How a nanobody grips one face of a small bacterial protein

What does a binder see when it looks at this target? A broad patch built from strands, a helix and the loops near them. The strands offer valines, threonines and an arginine, and the helix offers a glutamate and two neighbouring phenylalanines. It is mostly a greasy surface, with a few charged and polar spots around it.

The target is the host cell division inhibitor Icd-like protein from Alphaproteobacteria, and the sequence here may be only one domain of it. The binder is a nanobody, whose three variable loops, CDR1, CDR2 and CDR3, do most of the touching. Every structure and every verdict below is computed, not measured at the bench. Residues are numbered straight along each chain as shown.

The target sequence: MSRIPVKPFLITKDEQGMFRLTVRVTRFNSQNYPLVTATLQDETFKTMAATRAFAREFFGAEPGQYATK
The starting nanobody: EVQLQESGGGLVQAGGSLRLSCAASGRSIRSLLVGWFRQAPGKEREFVAEILGFSDDTYYADSVKGRFTISRDNAKNTVYLQMNSLKPEDTAVYYCAAYFPANLDYDYWGQGTQVTVSS

Here is the predicted structure of the unmutated complex.
């Protein structure tokens, strides 16, 4: 079983073309299987750059911690 | 940097209740996962409860489910542990700890608060 977690900051577009941020937290159960909790944030953004700025400011995101799919 | 300060520990009789507080500074608890751990003399530190500051998700050790409740007050930037139906086995130093979602383990720790449950 892999212990490499998914990237914690998933950035996607909604149907209106706005960017959204989903925060993903990985835990491991007693059998060392990963369990991922994903929480879509209420905020929307016009650009990828604005989304990443929010993640940096609010969640302390660093380069390399983002996914787009 | 995140700083955590526990309070609310003390001596209580078995069956009683106590509420621990963990005041955070440096960052909003809404950006953190915050948890409680405890360590009894001669034992390893053990997980008690965790709350995600950016959702309503909570998690508990089996030994405390139904008796302890973790909660948060965003206005006070504080996380609480309500401990009901206390048993002598709950006697320990209780630690508040926190981490950002990108981390895989708790990075920030308080100094601890003593809880003593007498029979």
């Amino acid at each position: 079983m892999s212990r490499i977690p998914v990237k914690p900051f998933l950035i996607t577009k909604d149907e209106q073309g706005m960017f959204r941020l989903t925060v993903r937290v990985t835990r491991f159960n007693s059998q060392n299987y990963p369990l991922v909790t994903a929480t879509l944030q209420d905020e929307t953004f016009k650009t990828m750059a604005a989304t990443r700025a929010f993640a940096r400011e609010f969640f302390g995101a660093e380069p390399g911690q983002y996914a787009t799919k | 940097e995140v700083q955590l300060q526990e309070s609310g520990g003390g001596l209580v009789q078995a069956g009683g209740s106590l509420r621990l507080s963990c005041a955070a500074s440096g960052r909003s608890i809404r950006s953190l996962l915050v948890g409680w751990f405890r360590q009894a003399p001669g034992k390893e530190r053990e997980f008690v409860a965790e709350i995600l500051g950016f959702s309503d998700d909570t998690y508990y050790a089996d030994s405390v489910k139904g008796r302890f409740t973790i909660s948060r007050d965003n206005a006070k930037n504080t996380v609480y542990l309500q401990m009901n139906s206390l048993k002598p086995e709950d006697t320990a130093v209780y630690y508040c700890a926190a981490y950002f979602p990108a981390n895989l383990d708790y990075d920030y720790w308080g100094q601890g608060t003593q809880v003593t449950v007498s029979s």

How does the starting design sit in its modelled pose? From CDR1, the binder's R27 hydrogen-bonds to the backbone of the target's E57, S31 lies against the target's F58 and F59, and L33 meets the target's V25. From CDR2, E50 forms a salt bridge with the target's R27, F54 presses on the target's V23, V25 and F59, and Y59 hydrogen-bonds to the target's T37. From CDR3, F100, P101 and A102 cover the target's F59, V23, P8 and F9. Now we change residues, always starting from the best design so far.

I'm worried that F54->S might wreck binding. Should I be? F54 is in CDR2, and its ring rests on the target's V23, V25 and F59. Yes, binding is predicted to worsen, and by a large margin. The model no longer settles on a trustworthy pose, so there are no new contacts to read. The likely reason is that a small polar serine cannot replace a large aromatic ring on a greasy patch. F54 stays.

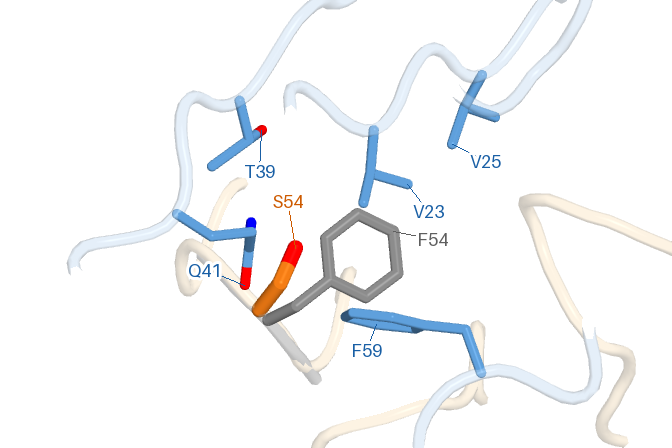
Close-up of F54->S laid onto the earlier design's pose, with the old side chain in gray, the new one in orange and the target's V23, V25, T39, Q41 and F59 in blue. Only one of the repeated predictions is pictured each time, with dashes for its possible hydrogen bonds; the text counts only contacts that most of the models share.

Is the L104->F variant a poorer binder of the target than the best design so far? L104 is in CDR3 and has no steady contact with the target. No, it is predicted to be an equivalent binder. F104 does reach the target's P5 and T26, but the added contacts bring no expected gain, and the contacts alone don't say why. The mutation is not carried forward.

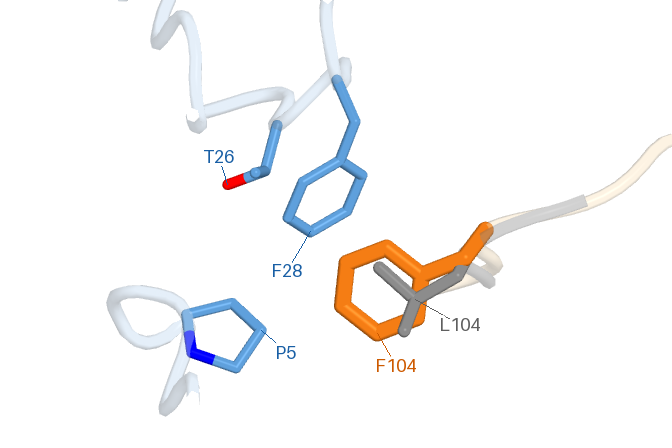
Close-up of L104->F, with the target's P5, T26 and F28.

Does changing two residues at once, S31->I and L104->P, compromise recognition of the target? S31, in CDR1, hydrogen-bonds to the backbone of the target's F58 and packs against F58 and F59, while L104 touches nothing steadily. Yes, recognition is predicted to be badly compromised, with no reliable pose to inspect. Isoleucine is bulkier than serine, and proline is stiffer than leucine, but with both changed together we can't say which does the harm. Both are dropped.

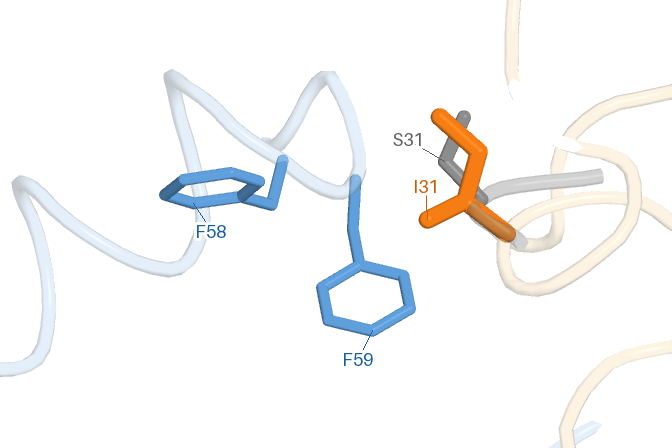
Close-up of S31->I, with the target's F58 and F59.

Compare the S31->A variant with the best design so far: which binds the target more tightly? S31 still has its hydrogen bond to the F58 backbone and its packing on the target's F58 and F59. The S31->A variant, according to the prediction. A31 gives up the hydrogen bond but keeps both phenylalanines, and the binder's S28 now touches F58 too. Perhaps a small nonpolar side chain simply suits two aromatic neighbours. A31 is carried forward.

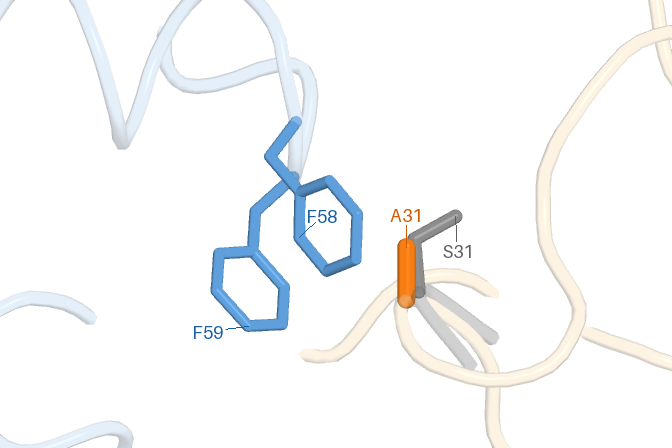
Close-up of S31->A, with the target's F58 and F59.

When you have a moment, how does the A31->N variant compare with the best design so far in its affinity for the target? A31 packs on the target's F58 and F59. The variant is predicted to fall far short. N31 still touches both phenylalanines, but the binder's S28 and R30 lose their packing on F58. Asparagine is larger than alanine or serine, and polar as well, so it may crowd this spot. A31 stays.

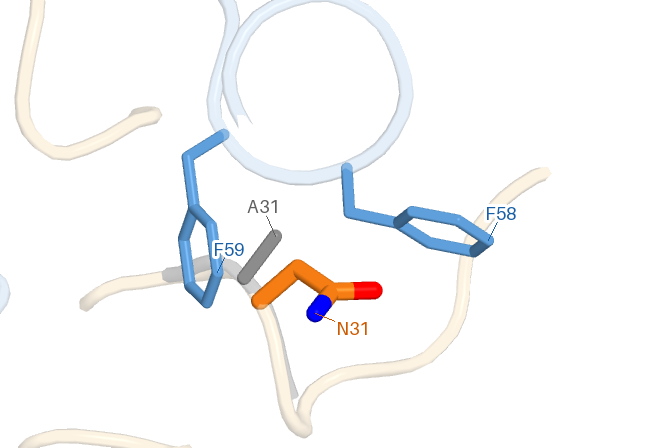
Close-up of A31->N, with the target's F58 and F59.

I need a binder at least as good as the best design so far. Does the S55->G variant clear that bar? S55, in CDR2, packs on the target's T39. Yes, and it is predicted to surpass it. G55 now only grazes T39, yet its surroundings gain: the binder's R30 hydrogen-bonds to the target's Q41, the backbone of F54 does the same, and L52 packs on T37. Losing a side chain here may let the neighbours sit better. G55 is carried forward.

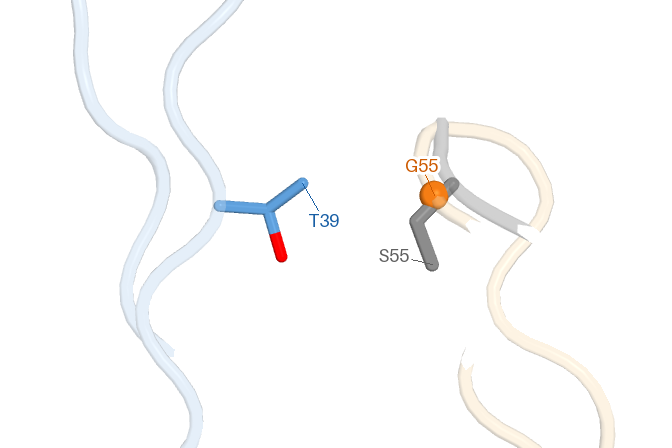
Close-up of S55->G, with the target's T39.

I'm worried that R30->S might wreck binding. Should I be? R30, in CDR1, now hydrogen-bonds to the target's Q41, forms a salt bridge with E43 and packs on F58. Yes, binding is predicted to worsen, though not as drastically as with F54->S. S30 keeps only the packing on F58, and the nearby contacts of S28 and L52 go too. Serine carries no charge, so it cannot answer the target's E43. R30 stays.

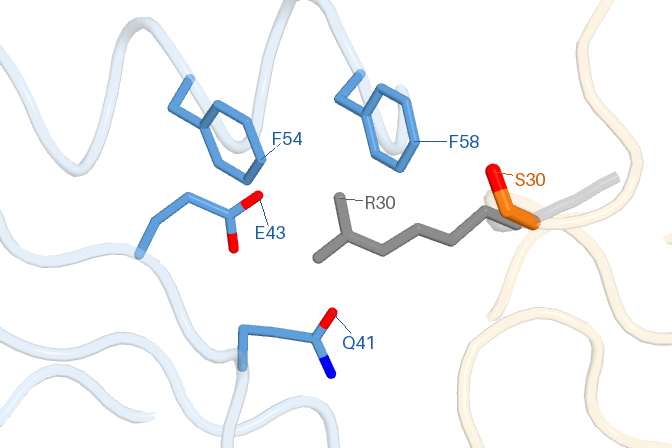
Close-up of R30->S, with the target's Q41, E43, F54 and F58.

Is the N103->D variant a poorer binder of the target than the best design so far? N103 is in CDR3 and makes no steady contact with the target. Yes, it is predicted to be a far poorer binder, and the model offers no dependable pose. The mutation adds a negative charge, but with nothing touching the target before the change, the contacts don't explain so large a drop. N103 stays.

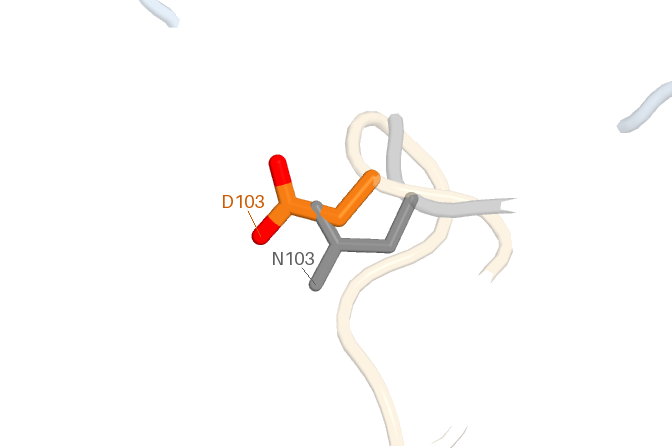
Close-up of N103->D laid onto the earlier design's pose, where no target residue is close enough to be drawn.

Does P101->R compromise recognition of the target? P101, in CDR3, packs on the target's V23 and F59. Yes, recognition is predicted to be severely compromised, and again no placement can be trusted. A long, charged arginine is probably a poor substitute for a compact nonpolar residue against a valine and a phenylalanine. P101 stays.

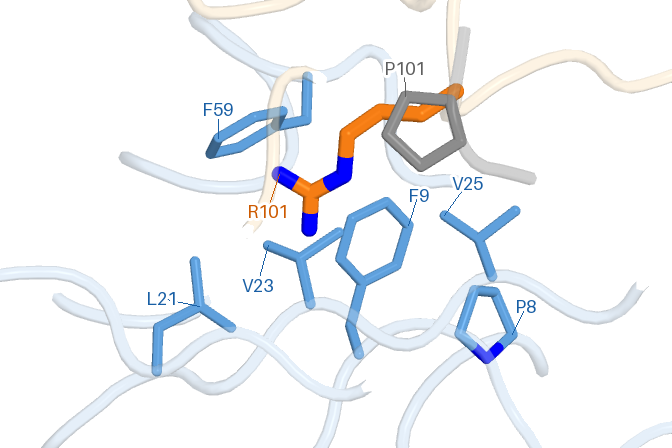
Close-up of P101->R laid onto the earlier design's pose, with the target's P8, F9, L21, V23, V25 and F59.

Compare the Y99->M variant with the best design so far: which binds the target more tightly? Y99, in CDR3, lies at the margin and only skims the target's V25 and R27. Neither; the prediction has them looking equivalent. M99 makes no steady contact at all, and since Y99 had so little to lose, that fits. The mutation is not carried forward.

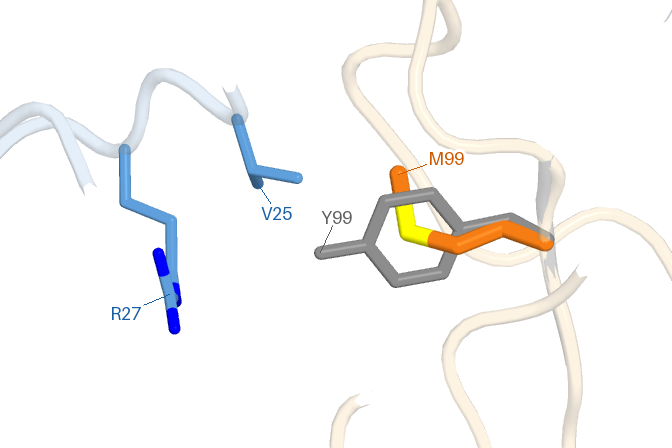
Close-up of Y99->M, with the target's V25 and R27.

When you have a moment, how does a variant with both Y59->D and A102->V compare with the best design so far in its affinity for the target? Y59, in CDR2, hydrogen-bonds to the target's T37, and A102, in CDR3, packs on P8 and F9. It is predicted to fall far short. D59 has no steady contact, while V102 keeps F9, swaps P8 for Q65, and sits amid other losses, including F100's packing on F59. Losing the tyrosine's hydrogen bond may matter, but the pair can't be untangled. Both are dropped.

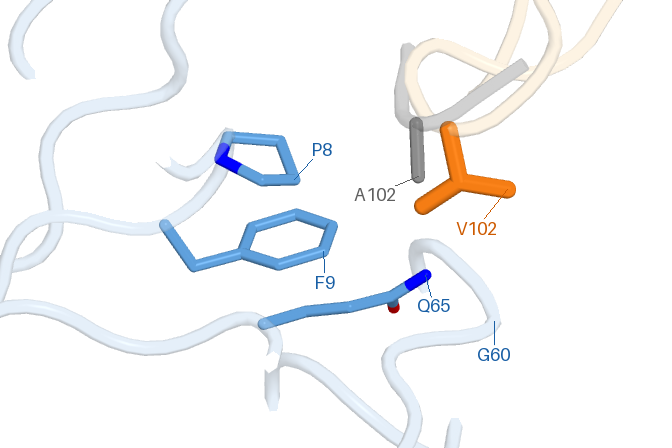
Close-up of A102->V, with the target's P8, F9, G60 and Q65.

I need a binder at least as good as the best design so far. Does the D57->N variant clear that bar? D57, in CDR2, packs on the target's T37. Yes, it is predicted to match it. N57 has only a light touch on T37 and T39, and L52 lets go of T37. The two side chains are nearly the same size, and D57 had no charged partner on the target, so removing its charge may cost little. D57 stays.

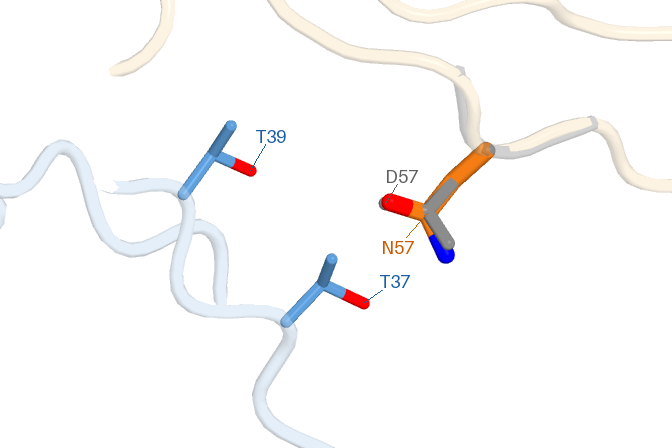
Close-up of D57->N, with the target's T37 and T39.

I'm worried that N103->R might wreck binding. Should I be? This is the same CDR3 position as before, still without a steady target contact. No, the prediction is that it enhances binding. R103 doesn't touch the target steadily either. Elsewhere, the binder's Y59 gains a hydrogen bond to the target's R27 and L52 loses T37. Positive charge may suit this spot better than negative, but the contacts don't show why. R103 is carried forward.

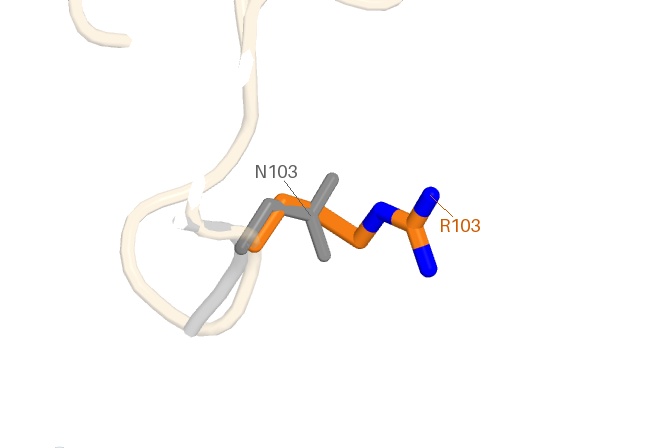
Close-up of N103->R, where no target residue is close enough to be drawn.

Is the A31->S variant a poorer binder of the target than the best design so far? A31 packs on the target's F58 and F59. No, it is predicted to be an equivalent binder. S31 keeps that packing and regains the hydrogen bond to the F58 backbone, while the binder's R27 loses its own bond to that backbone. Gains and losses may roughly cancel. A31 stays for now.

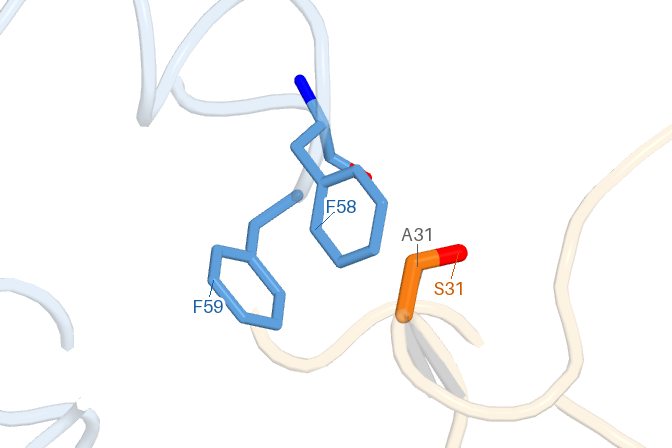
Close-up of A31->S, with the target's F58 and F59.

Does P101->G compromise recognition of the target? P101 still packs on the target's V23 and F59. Yes, recognition is predicted to be severely compromised, with no pose worth relying on. Glycine has no side chain to cover those two residues, which is the likely trouble. P101 stays.

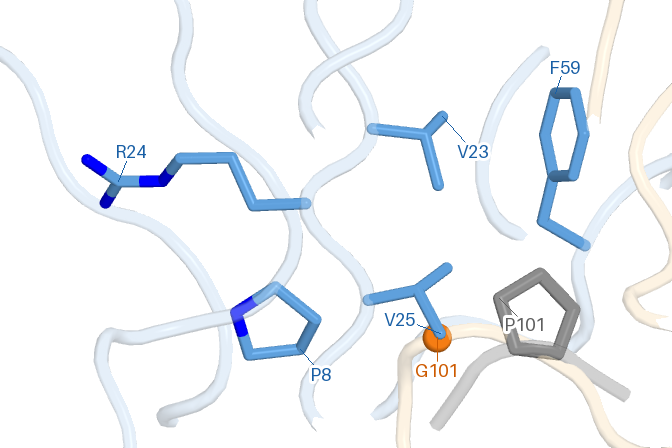
Close-up of P101->G, with the target's P8, V23, R24, V25 and F59.

Compare the variant carrying both A31->S and Y99->K with the best design so far: which binds the target more tightly? A31 packs on the target's F58 and F59, and Y99 only brushes V25 and R27. The double variant, by prediction. S31 keeps its packing and adds the hydrogen bond to the F58 backbone, while K99 has no steady contact. A31->S alone looked neutral, so lysine may contribute, but Y99->K was never tried by itself and the contacts don't explain the gain. Both mutations are carried forward.

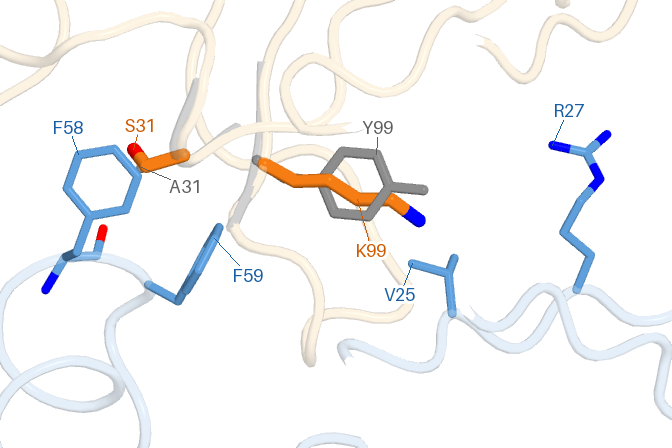
Close-up of A31->S and Y99->K, with the target's V25, R27, F58 and F59.

So where do we finish? This last variant is the overall best, and it is predicted to be far better than the starting nanobody. It differs from the start at three positions, S55->G, Y99->K and N103->R, because position 31 has gone from serine to alanine and back.

The final nanobody: EVQLQESGGGLVQAGGSLRLSCAASGRSIRSLLVGWFRQAPGKEREFVAEILGFGDDTYYADSVKGRFTISRDNAKNTVYLQMNSLKPEDTAVYYCAAKFPARLDYDYWGQGTQVTVSS

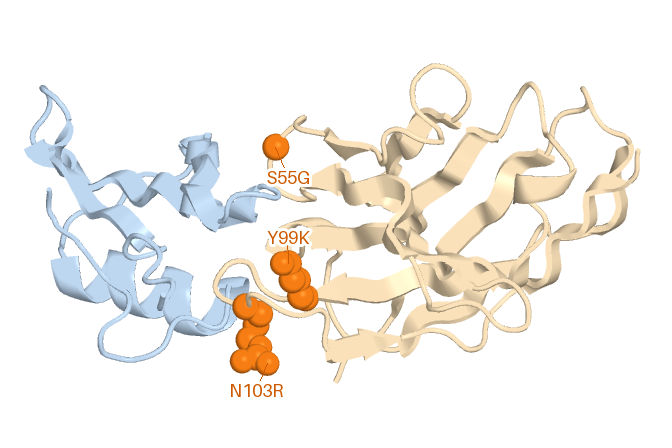
The whole final complex, with the target in pale blue, the binder in pale orange and the side chains that differ from the start as orange spheres.

What, then, does this target want from a binder? The predictions favor a greasy core: an aromatic ring at F54 and a compact proline at P101, covering the target's V23 and F59. Serine at 54, and arginine or glycine at 101, are best avoided. Beside the target's F58 and F59, position 31 favors something small. Alanine and serine both serve, asparagine does not, and isoleucine is doubtful, having been tried only alongside a second change. Position 30 favors a positive charge facing the target's E43, and position 55 favors glycine over serine.

What about the residues that hardly touch the target? They still count. Position 103 favors arginine and disfavors aspartate, for reasons the contacts leave open. Lysine at 99 is promising but unproven by itself, since it came with S31. Methionine at 99, phenylalanine at 104 and asparagine at 57 look neutral. The binder's E50, which pairs with the target's R27, and its R27, L33 and F100 also belong to the modelled interface. They were never varied, and Y59 and A102 were varied only together, so keeping all six is the cautious choice rather than a tested lesson.